# Reading an antibody interface on a Spirosoma protein

An aspartate, set between a histidine and a serine, puts a negative charge on the helical surface that this antibody Fv faces. The target is a Spirosoma protein annotated as a viral A-type inclusion protein, possibly just one domain of it. All structures here are modeled, so read every effect on binding as a prediction.

Target: MKLTRNTLFSLSLLVAVSFACGSKKEDAKTEETATTADPVKQLEEQVMAQHDSSMNLMGDIAKLKKQVNAKAAGAATGKVLVDSLTTADDAMMNWMNQYNGDTLGKLDQAKALEYLNSQKKSIDAVQMRMKKSIADASQYVK

Starting design: VH: EVQLVESGGGLVQPGGSLRLSCAASGFTIRDKRMHWVRQAPGKGLEWVGWIITDISGTDYADSVKGRFTISADTSKNTAYLQMNSLRAEDTAVYYCARLDPRSAYWGQGTLVTVSS VL: DIQMTQSPSSLSASVGDRVTITCRASQDVYKQLAWYQQKPGKAPKLLIYSASSLQSGVPSRFSGSGSGTDFTLTISSLQPEDFATYYCQQNFFSPRTFGQGTKVEIK

Here is the predicted structure of the unmutated complex.
Amino acid sequence: MKLTRNTLFSLSLLVAVSFACGSKKEDAKTEETATTADPVKQLEEQVMAQHDSSMNLMGDIAKLKKQVNAKAAGAATGKVLVDSLTTADDAMMNWMNQYNGDTLGKLDQAKALEYLNSQKKSIDAVQMRMKKSIADASQYVK
Amino acid sequence: EVQLVESGGGLVQPGGSLRLSCAASGFTIRDKRMHWVRQAPGKGLEWVGWIITDISGTDYADSVKGRFTISADTSKNTAYLQMNSLRAEDTAVYYCARLDPRSAYWGQGTLVTVSS
Amino acid sequence: DIQMTQSPSSLSASVGDRVTITCRASQDVYKQLAWYQQKPGKAPKLLIYSASSLQSGVPSRFSGSGSGTDFTLTISSLQPEDFATYYCQQNFFSPRTFGQGTKVEIK
Repeated sequence: MKLTRNTLFSLSLLVAVSFACGSKKEDAKTEETATTADPVKQLEEQVMAQHDSSMNLMGDIAKLKKQVNAKAAGAATGKVLVDSLTTADDAMMNWMNQYNGDTLGKLDQAKALEYLNSQKKSIDAVQMRMKKSIADASQYVK
Repeated sequence: EVQLVESGGGLVQPGGSLRLSCAASGFTIRDKRMHWVRQAPGKGLEWVGWIITDISGTDYADSVKGRFTISADTSKNTAYLQMNSLRAEDTAVYYCARLDPRSAYWGQGTLVTVSS
Repeated sequence: DIQMTQSPSSLSASVGDRVTITCRASQDVYKQLAWYQQKPGKAPKLLIYSASSLQSGVPSRFSGSGSGTDFTLTISSLQPEDFATYYCQQNFFSPRTFGQGTKVEIK
């Protein structure tokens, strides 16, 4: 239960503000001035945006598990769908449990970007699994 | 700039039908959860339903289930609310909204009046 | 469905007062809780997302707190422009339910 990592969530807001300030005046001139935004903070914002959108899907998983169980009444098709939803939920919980914002504070820029890129790829895969499980279950309960 | 513009509201008799449109600009709606929310005169906000096109997902409030249908045309970047079997209690301002975990975007609303 | 219960339904306060509005969810919503301000004739405006995060452009006198089922919106020093109705909304379960609203009147 590492939901207290929402502290990194608040830091992501500062990245967005910094990026907007860096782009407003200098976008019309040169590429160098457009790149003053902090790339670690930008990537962290992307990772947290994916975390938040995936959290938004967890409630749908919970509802669909109940709906599939009610419609299937123990049939094998229903068990497969519930197992898929459960696996997706577990993948999201596991991702949240292993993500460690304290790691960023101890890394230089190159290693911080490497960590965040790895985490971005991981959360993107988790979200794709969640969306597939939701779509399959949604079709069944229609 | 993200914008949502509702249209299609008006006066309709009980039992009638009406289709609302929500034209989106500044983003593509395909992977966004698009909501309809209504507010009866002098009352609070009531969630109506949502659609996410890329997972073929919809959901509806019990008060409208079976009568209202939410759809989208991603080629026109537009969501729709088809309202059938309208009742007096469906009289409200209808908002289209994109309600993300960290942000929210609302249209101006369109008034639907169901009256004899 | 998740019920969202706000308290109080209405209140009157003076400019400069500290105002507290509470919102209780019928079950854990995992901090997926938004606070909206709505003025007459206008669409709702997002103030707070994820229970405690202040939306860009919202004055710092607004703050949110809480987790699990119990949430609070605080206005630290009420201003004349804060006359409005305030709604909480859970953004975790479907349907995405709103509280009944709290009307804040300035006296």

Numbering is sequential along each chain. Binder residues carry a VH or VL label, and unlabeled residues are the target's. Each round is compared with the incumbent, the best design so far.

The aspartate is Asp52, which initially forms a salt bridge with VH Arg102. Further bridges join VH Arg33 to Asp60, VH Asp54 to Lys131 and VH Asp59 to Lys63.

## The heavy-chain loops

Round 1, VH P101A, outperforms the starting design in silico and becomes the incumbent. In CDR-H3, proline rested against Asp52 and Asn56, whereas alanine keeps only Asp52. The binder repositions, and VH Ile55 gains contact with Ala135. Removing the rigid ring may let the loop settle more comfortably.

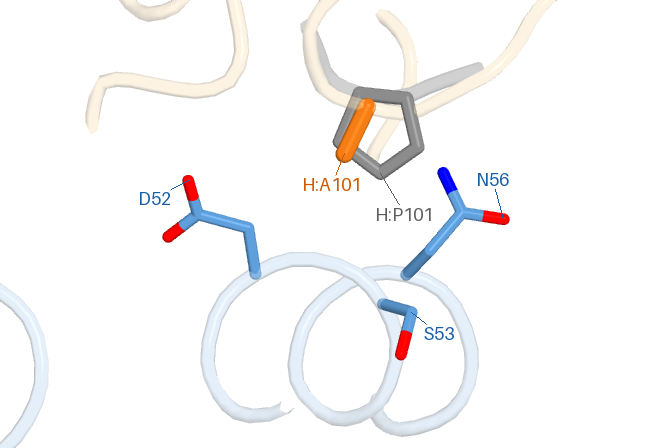
VH P101A near Asp52, Ser53 and Asn56, with the old side chain gray, the new one orange and target residues blue. Each close-up shows one of several predicted models, with close polar atoms joined by dashes; a bond that most other predictions lack is treated as absent in the text.

With VH I55L in round 2, predicted affinity falls sharply. This CDR-H2 isoleucine lay against Lys131, Ile134 and Ala135, but the leucine variant cannot be placed reliably. The two side chains are similarly hydrophobic, so the position of the branch probably matters.

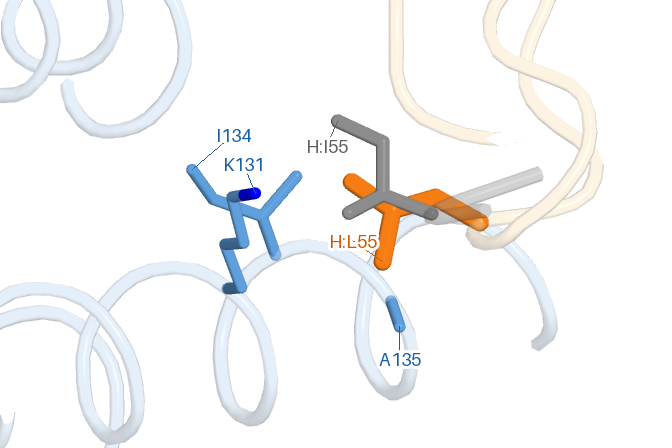
VH I55L laid onto the earlier pose, beside Lys131, Ile134 and Ala135.

## CDR-H3, CDR-L1 and their surroundings

Round 3 combines VH A101G + VL Y30R and is expected to be a much weaker binder. VH Ala101 touched Asp52 and VL Tyr30 grazed Leu8; now no dependable pose emerges. Glycine may loosen the loop, or arginine may suit its hydrophobic neighbor poorly, but the effects cannot be separated.

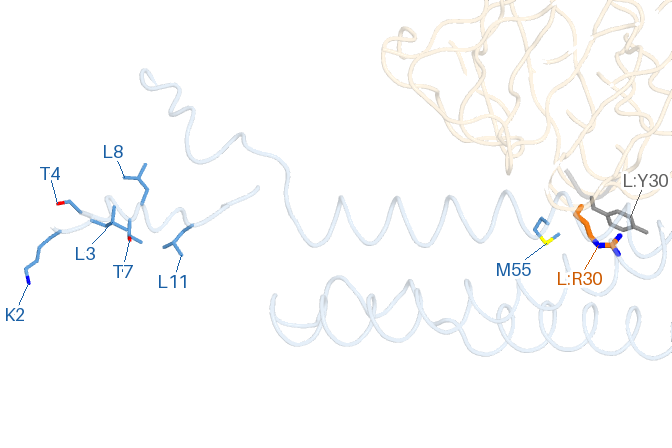
VL Y30R with nearby target residues, including Thr7, Leu8, Leu11 and Met55.

VH R102V, in round 4, is predicted to diminish binding severely. Arginine lay along Ala49 and Asp52 and paired with the latter's carboxylate. Valine has neither that reach nor that charge, which plausibly explains why the modeled complex becomes uncertain.

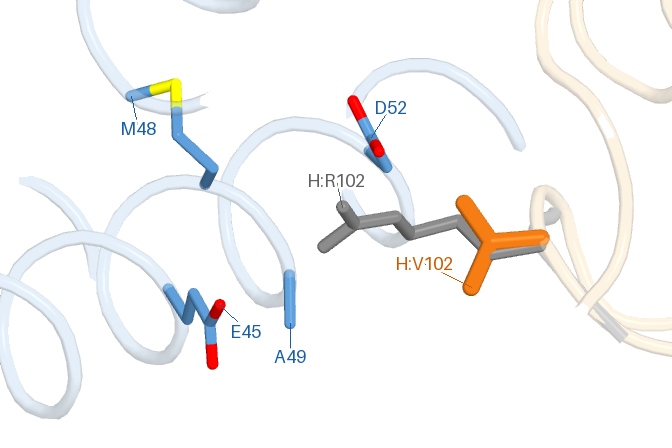
VH R102V laid onto the earlier pose, near Glu45, Met48, Ala49 and Asp52.

In round 5, VL Q27D + VL Y30W underperforms in silico. VL position 27 makes no lasting contact either way. Tryptophan reaches Met1, Arg5, Met55 and Met93, far more than tyrosine touched. Meanwhile, VL Gln32 gains a hydrogen bond to Asn56, and VH Arg33 and VL Arg96 lose theirs. The added packing may not repay that polar rearrangement.

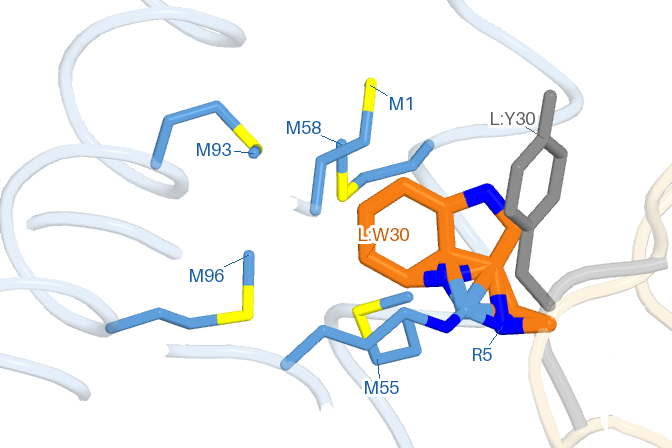
VL Y30W among Met1, Arg5, Met55, Met58, Met93 and Met96.

Round 6 brings VH I52F + VL Y30F, and predicted affinity rises, making this the incumbent. VH Phe52 brushes Leu57 and Lys131, where isoleucine had no persistent contact. VL Phe30 gives up tyrosine's faint touch on Leu8, and VH Ile55 leaves Ala135 as the binder moves. These small differences do not explain the gain or show which change is responsible.

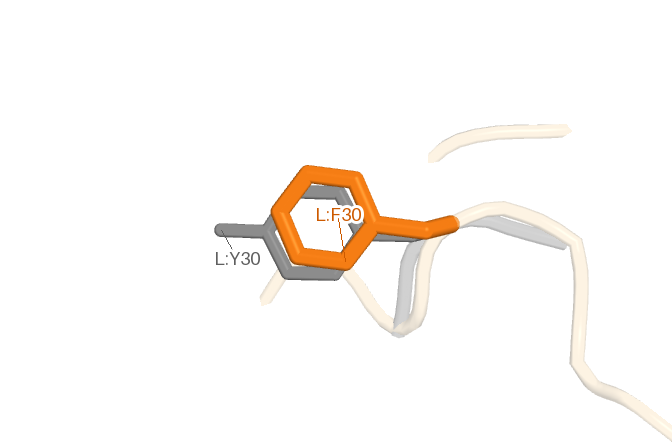
VL Y30F, with no target residue close enough to be drawn.

## The light chain and the arginine contacts

Predicted affinity decreases steeply in round 7 with VL L54I + VL S94Y. VL Leu54 in CDR-L2 was not engaging the target, while VL Ser94 in CDR-L3 made a backbone hydrogen bond with Lys63. The variant has no trustworthy placement. A bulky ring could crowd that close approach, though neither change is tested alone.

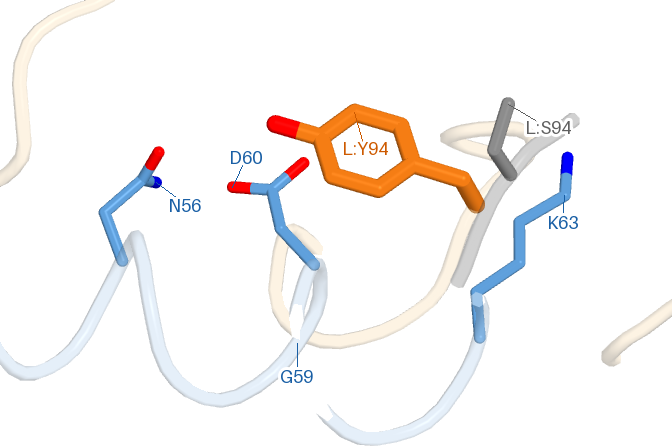
VL S94Y near Asn56, Gly59, Asp60 and Lys63.

Round 8, VL R96L, is expected to be a weaker binder. Arginine hydrogen-bonded to Asn56, whereas leucine holds no stable contact and the binder sits differently. Leucine's side chain cannot donate a hydrogen bond, a likely handicap facing an amide.

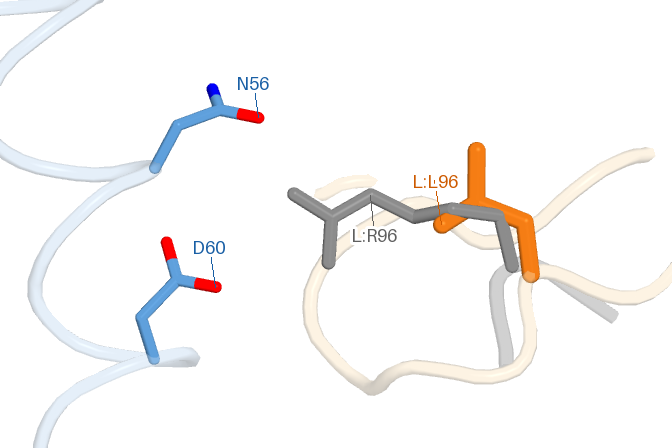
VL R96L beside Asn56 and Asp60.

VH R33W + VH R102Y underperforms badly in silico in round 9. VH Arg33 was bridging to Asp60, and VH Arg102 to Glu45 and Asp52. With aromatic replacements, the model finds no convincing arrangement. Neutral rings probably leave these acids without adequate partners.

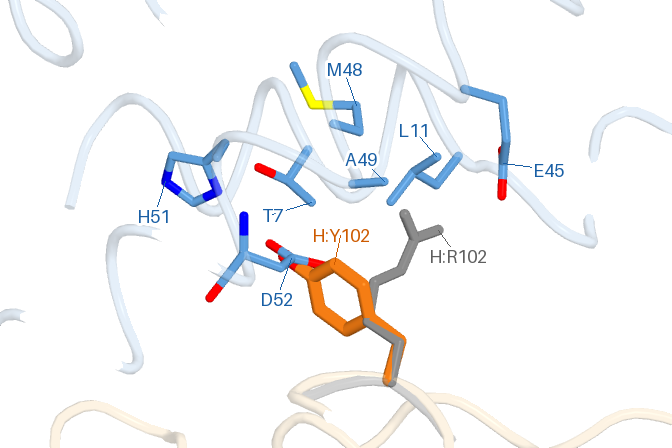
VH R102Y laid onto the earlier pose, with neighbors including Glu45, Met48, His51 and Asp52.

## CDR-L1 and the target helix

For VL K31R in round 10, predicted affinity is essentially unchanged, and the incumbent stays. Neither lysine nor arginine engages the target consistently, so exchanging one positive charge for another seems to matter little.

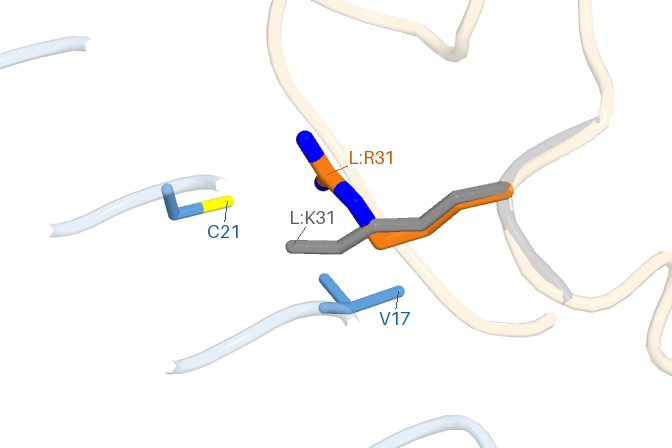
VL K31R with Val17 and Cys21.

Round 11, VL K31Y + VL Q32M, is predicted to boost binding and becomes the incumbent. Where lysine was idle, tyrosine hydrogen-bonds to His51 and Asp52 and nestles against both and Met55. Methionine turns glutamine's glancing touch on Met55 and Asn56 into real packing. A hydroxyl-bearing ring and a flexible nonpolar chain appear to suit this mixed surface, although their separate contributions are unknown.

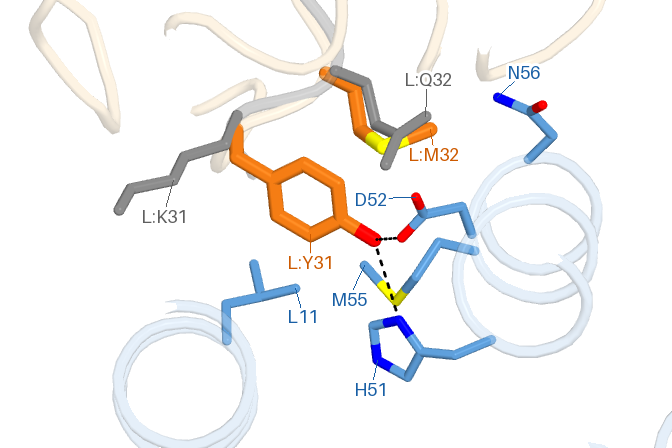
VL K31Y + VL Q32M beside Leu11, His51, Asp52, Met55 and Asn56.

## CDR-H3 and CDR-L3

In round 12, predicted affinity falls a long way with VH R102I + VL F92S. Isoleucine retains arginine's contact with Ala49 and Asp52 but loses Met48 and the salt bridge. VL Phe92 covered Met58 and Gly59, while serine only skims Asn56 and Gly59. In the altered pose, VL Ser50 hydrogen-bonds to Asp52 and VL Phe93 meets Gly59, apparently too little to replace the charge and the ring.

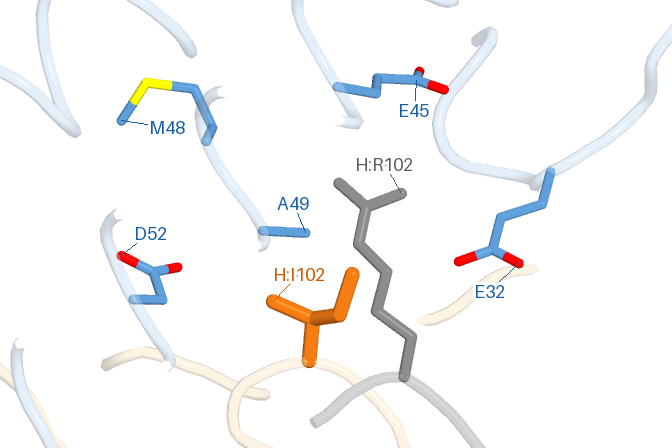
VH R102I near Glu32, Glu45, Met48, Ala49 and Asp52.

## The edge of CDR-H2

Round 13, VH K32S + VH G57L, underperforms in silico. VH position 32 in CDR-H1 has no regular target partner before or after. VH Gly57 lightly touched Ser138, while leucine presses against Asp60 and Ile134. Elsewhere, VL Met32 loses Asn56. Placing a nonpolar group against a carboxylate may be costly.

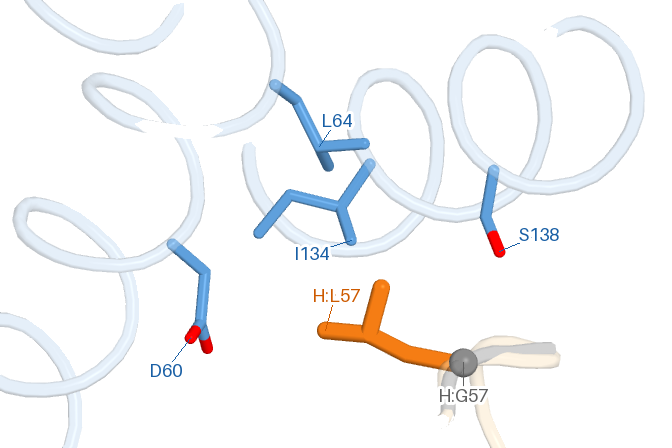
VH G57L in round 13, with Asp60, Leu64, Ile134 and Ser138.

Predicted affinity decreases with VH R30Y + VH G57L in round 14. Neither residue at VH position 30 holds a contact, and leucine again meets Asp60. VH Asp54 gains packing against Lys131, but VH Ser56 trades its hydrogen bonds with Gln139 and Lys142 for a backbone bond with Ser138. The added bulk may be displacing the loop.

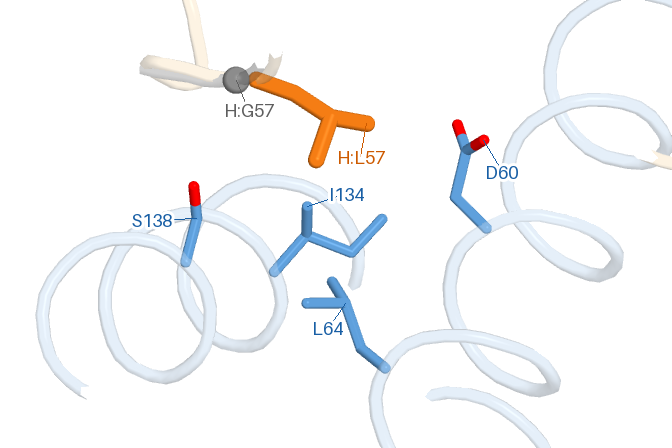
VH G57L in round 14, near Asp60, Leu64, Ile134 and Ser138.

Round 15, VH G57L + VL P95S, is expected to be a far weaker binder. Leucine contacts Asp60 and Leu64, and serine loses proline's slight contact with Lys63. New hydrogen bonds link VH Arg33 to Asn56, VH Thr58 to Lys63 and VL Ser50 to Asp52. However, VH Ser56 again releases Gln139 and Lys142, and VL Phe92 leaves Gly59. Although never tested alone, VH G57L is the common suspect in these losses.

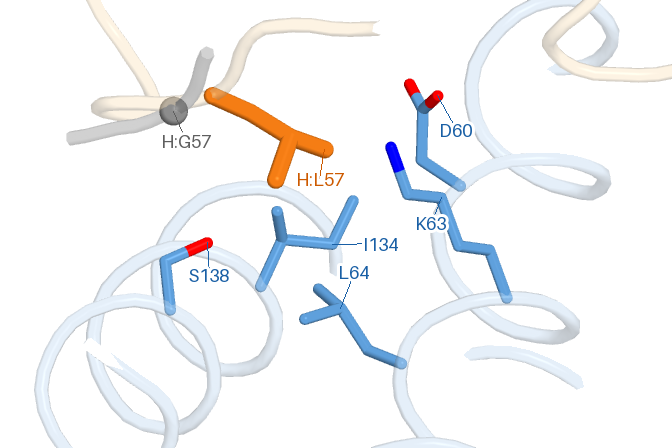
VH G57L in round 15, with Asp60, Lys63, Leu64, Ile134 and Ser138.

## What this target wants

The best design comes from round 11 and carries VH I52F + VH P101A + VL Y30F + VL K31Y + VL Q32M. Its predicted affinity is far above that of the start, and its interface is modeled with confidence.

Final design: VH: EVQLVESGGGLVQPGGSLRLSCAASGFTIRDKRMHWVRQAPGKGLEWVGWIFTDISGTDYADSVKGRFTISADTSKNTAYLQMNSLRAEDTAVYYCARLDARSAYWGQGTLVTVSS VL: DIQMTQSPSSLSASVGDRVTITCRASQDVFYMLAWYQQKPGKAPKLLIYSASSLQSGVPSRFSGSGSGTDFTLTISSLQPEDFATYYCQQNFFSPRTFGQGTKVEIK

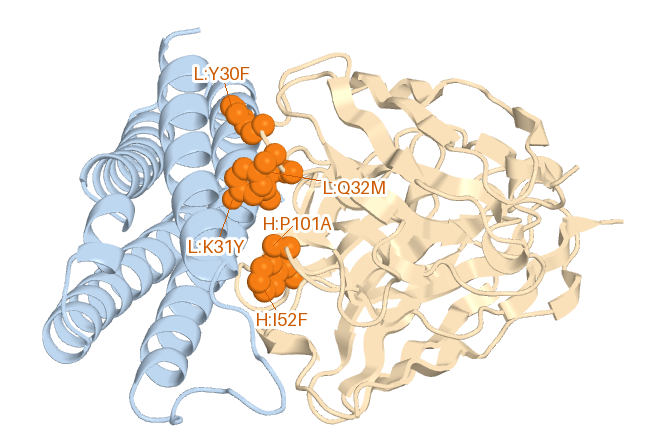
The final complex, target pale blue and binder pale orange, with side chains that differ from the start as orange spheres.

The predictions favor complementary charges: VH Arg102 against Asp52, VH Arg33 against Asp60, and VH Asp54 and VH Asp59 against Lys131 and Lys63. The evidence is most direct for VH Arg102, while the binder's two aspartates were never varied.

Around those bridges, the models prefer alanine at VH 101, isoleucine at VH 55 against Lys131 and Ile134, and the VL Tyr31 and VL Met32 pair along the stretch from His51 to Asn56. VL Phe92 supplies a ring over Met58 and Gly59. VH Ser56, VL Asn91 and VL Ser94 provide hydrogen bonds, largely involving the backbone. Arginine is also preferred to leucine at VL 96, although it is not among the final design's contacts.

The predictions argue against neutral replacements for VH Arg102 and leucine at VH 55. More tentatively, they disfavor bulk at VH 57 or VL 94, and any extra packing that comes at the expense of existing polar contacts.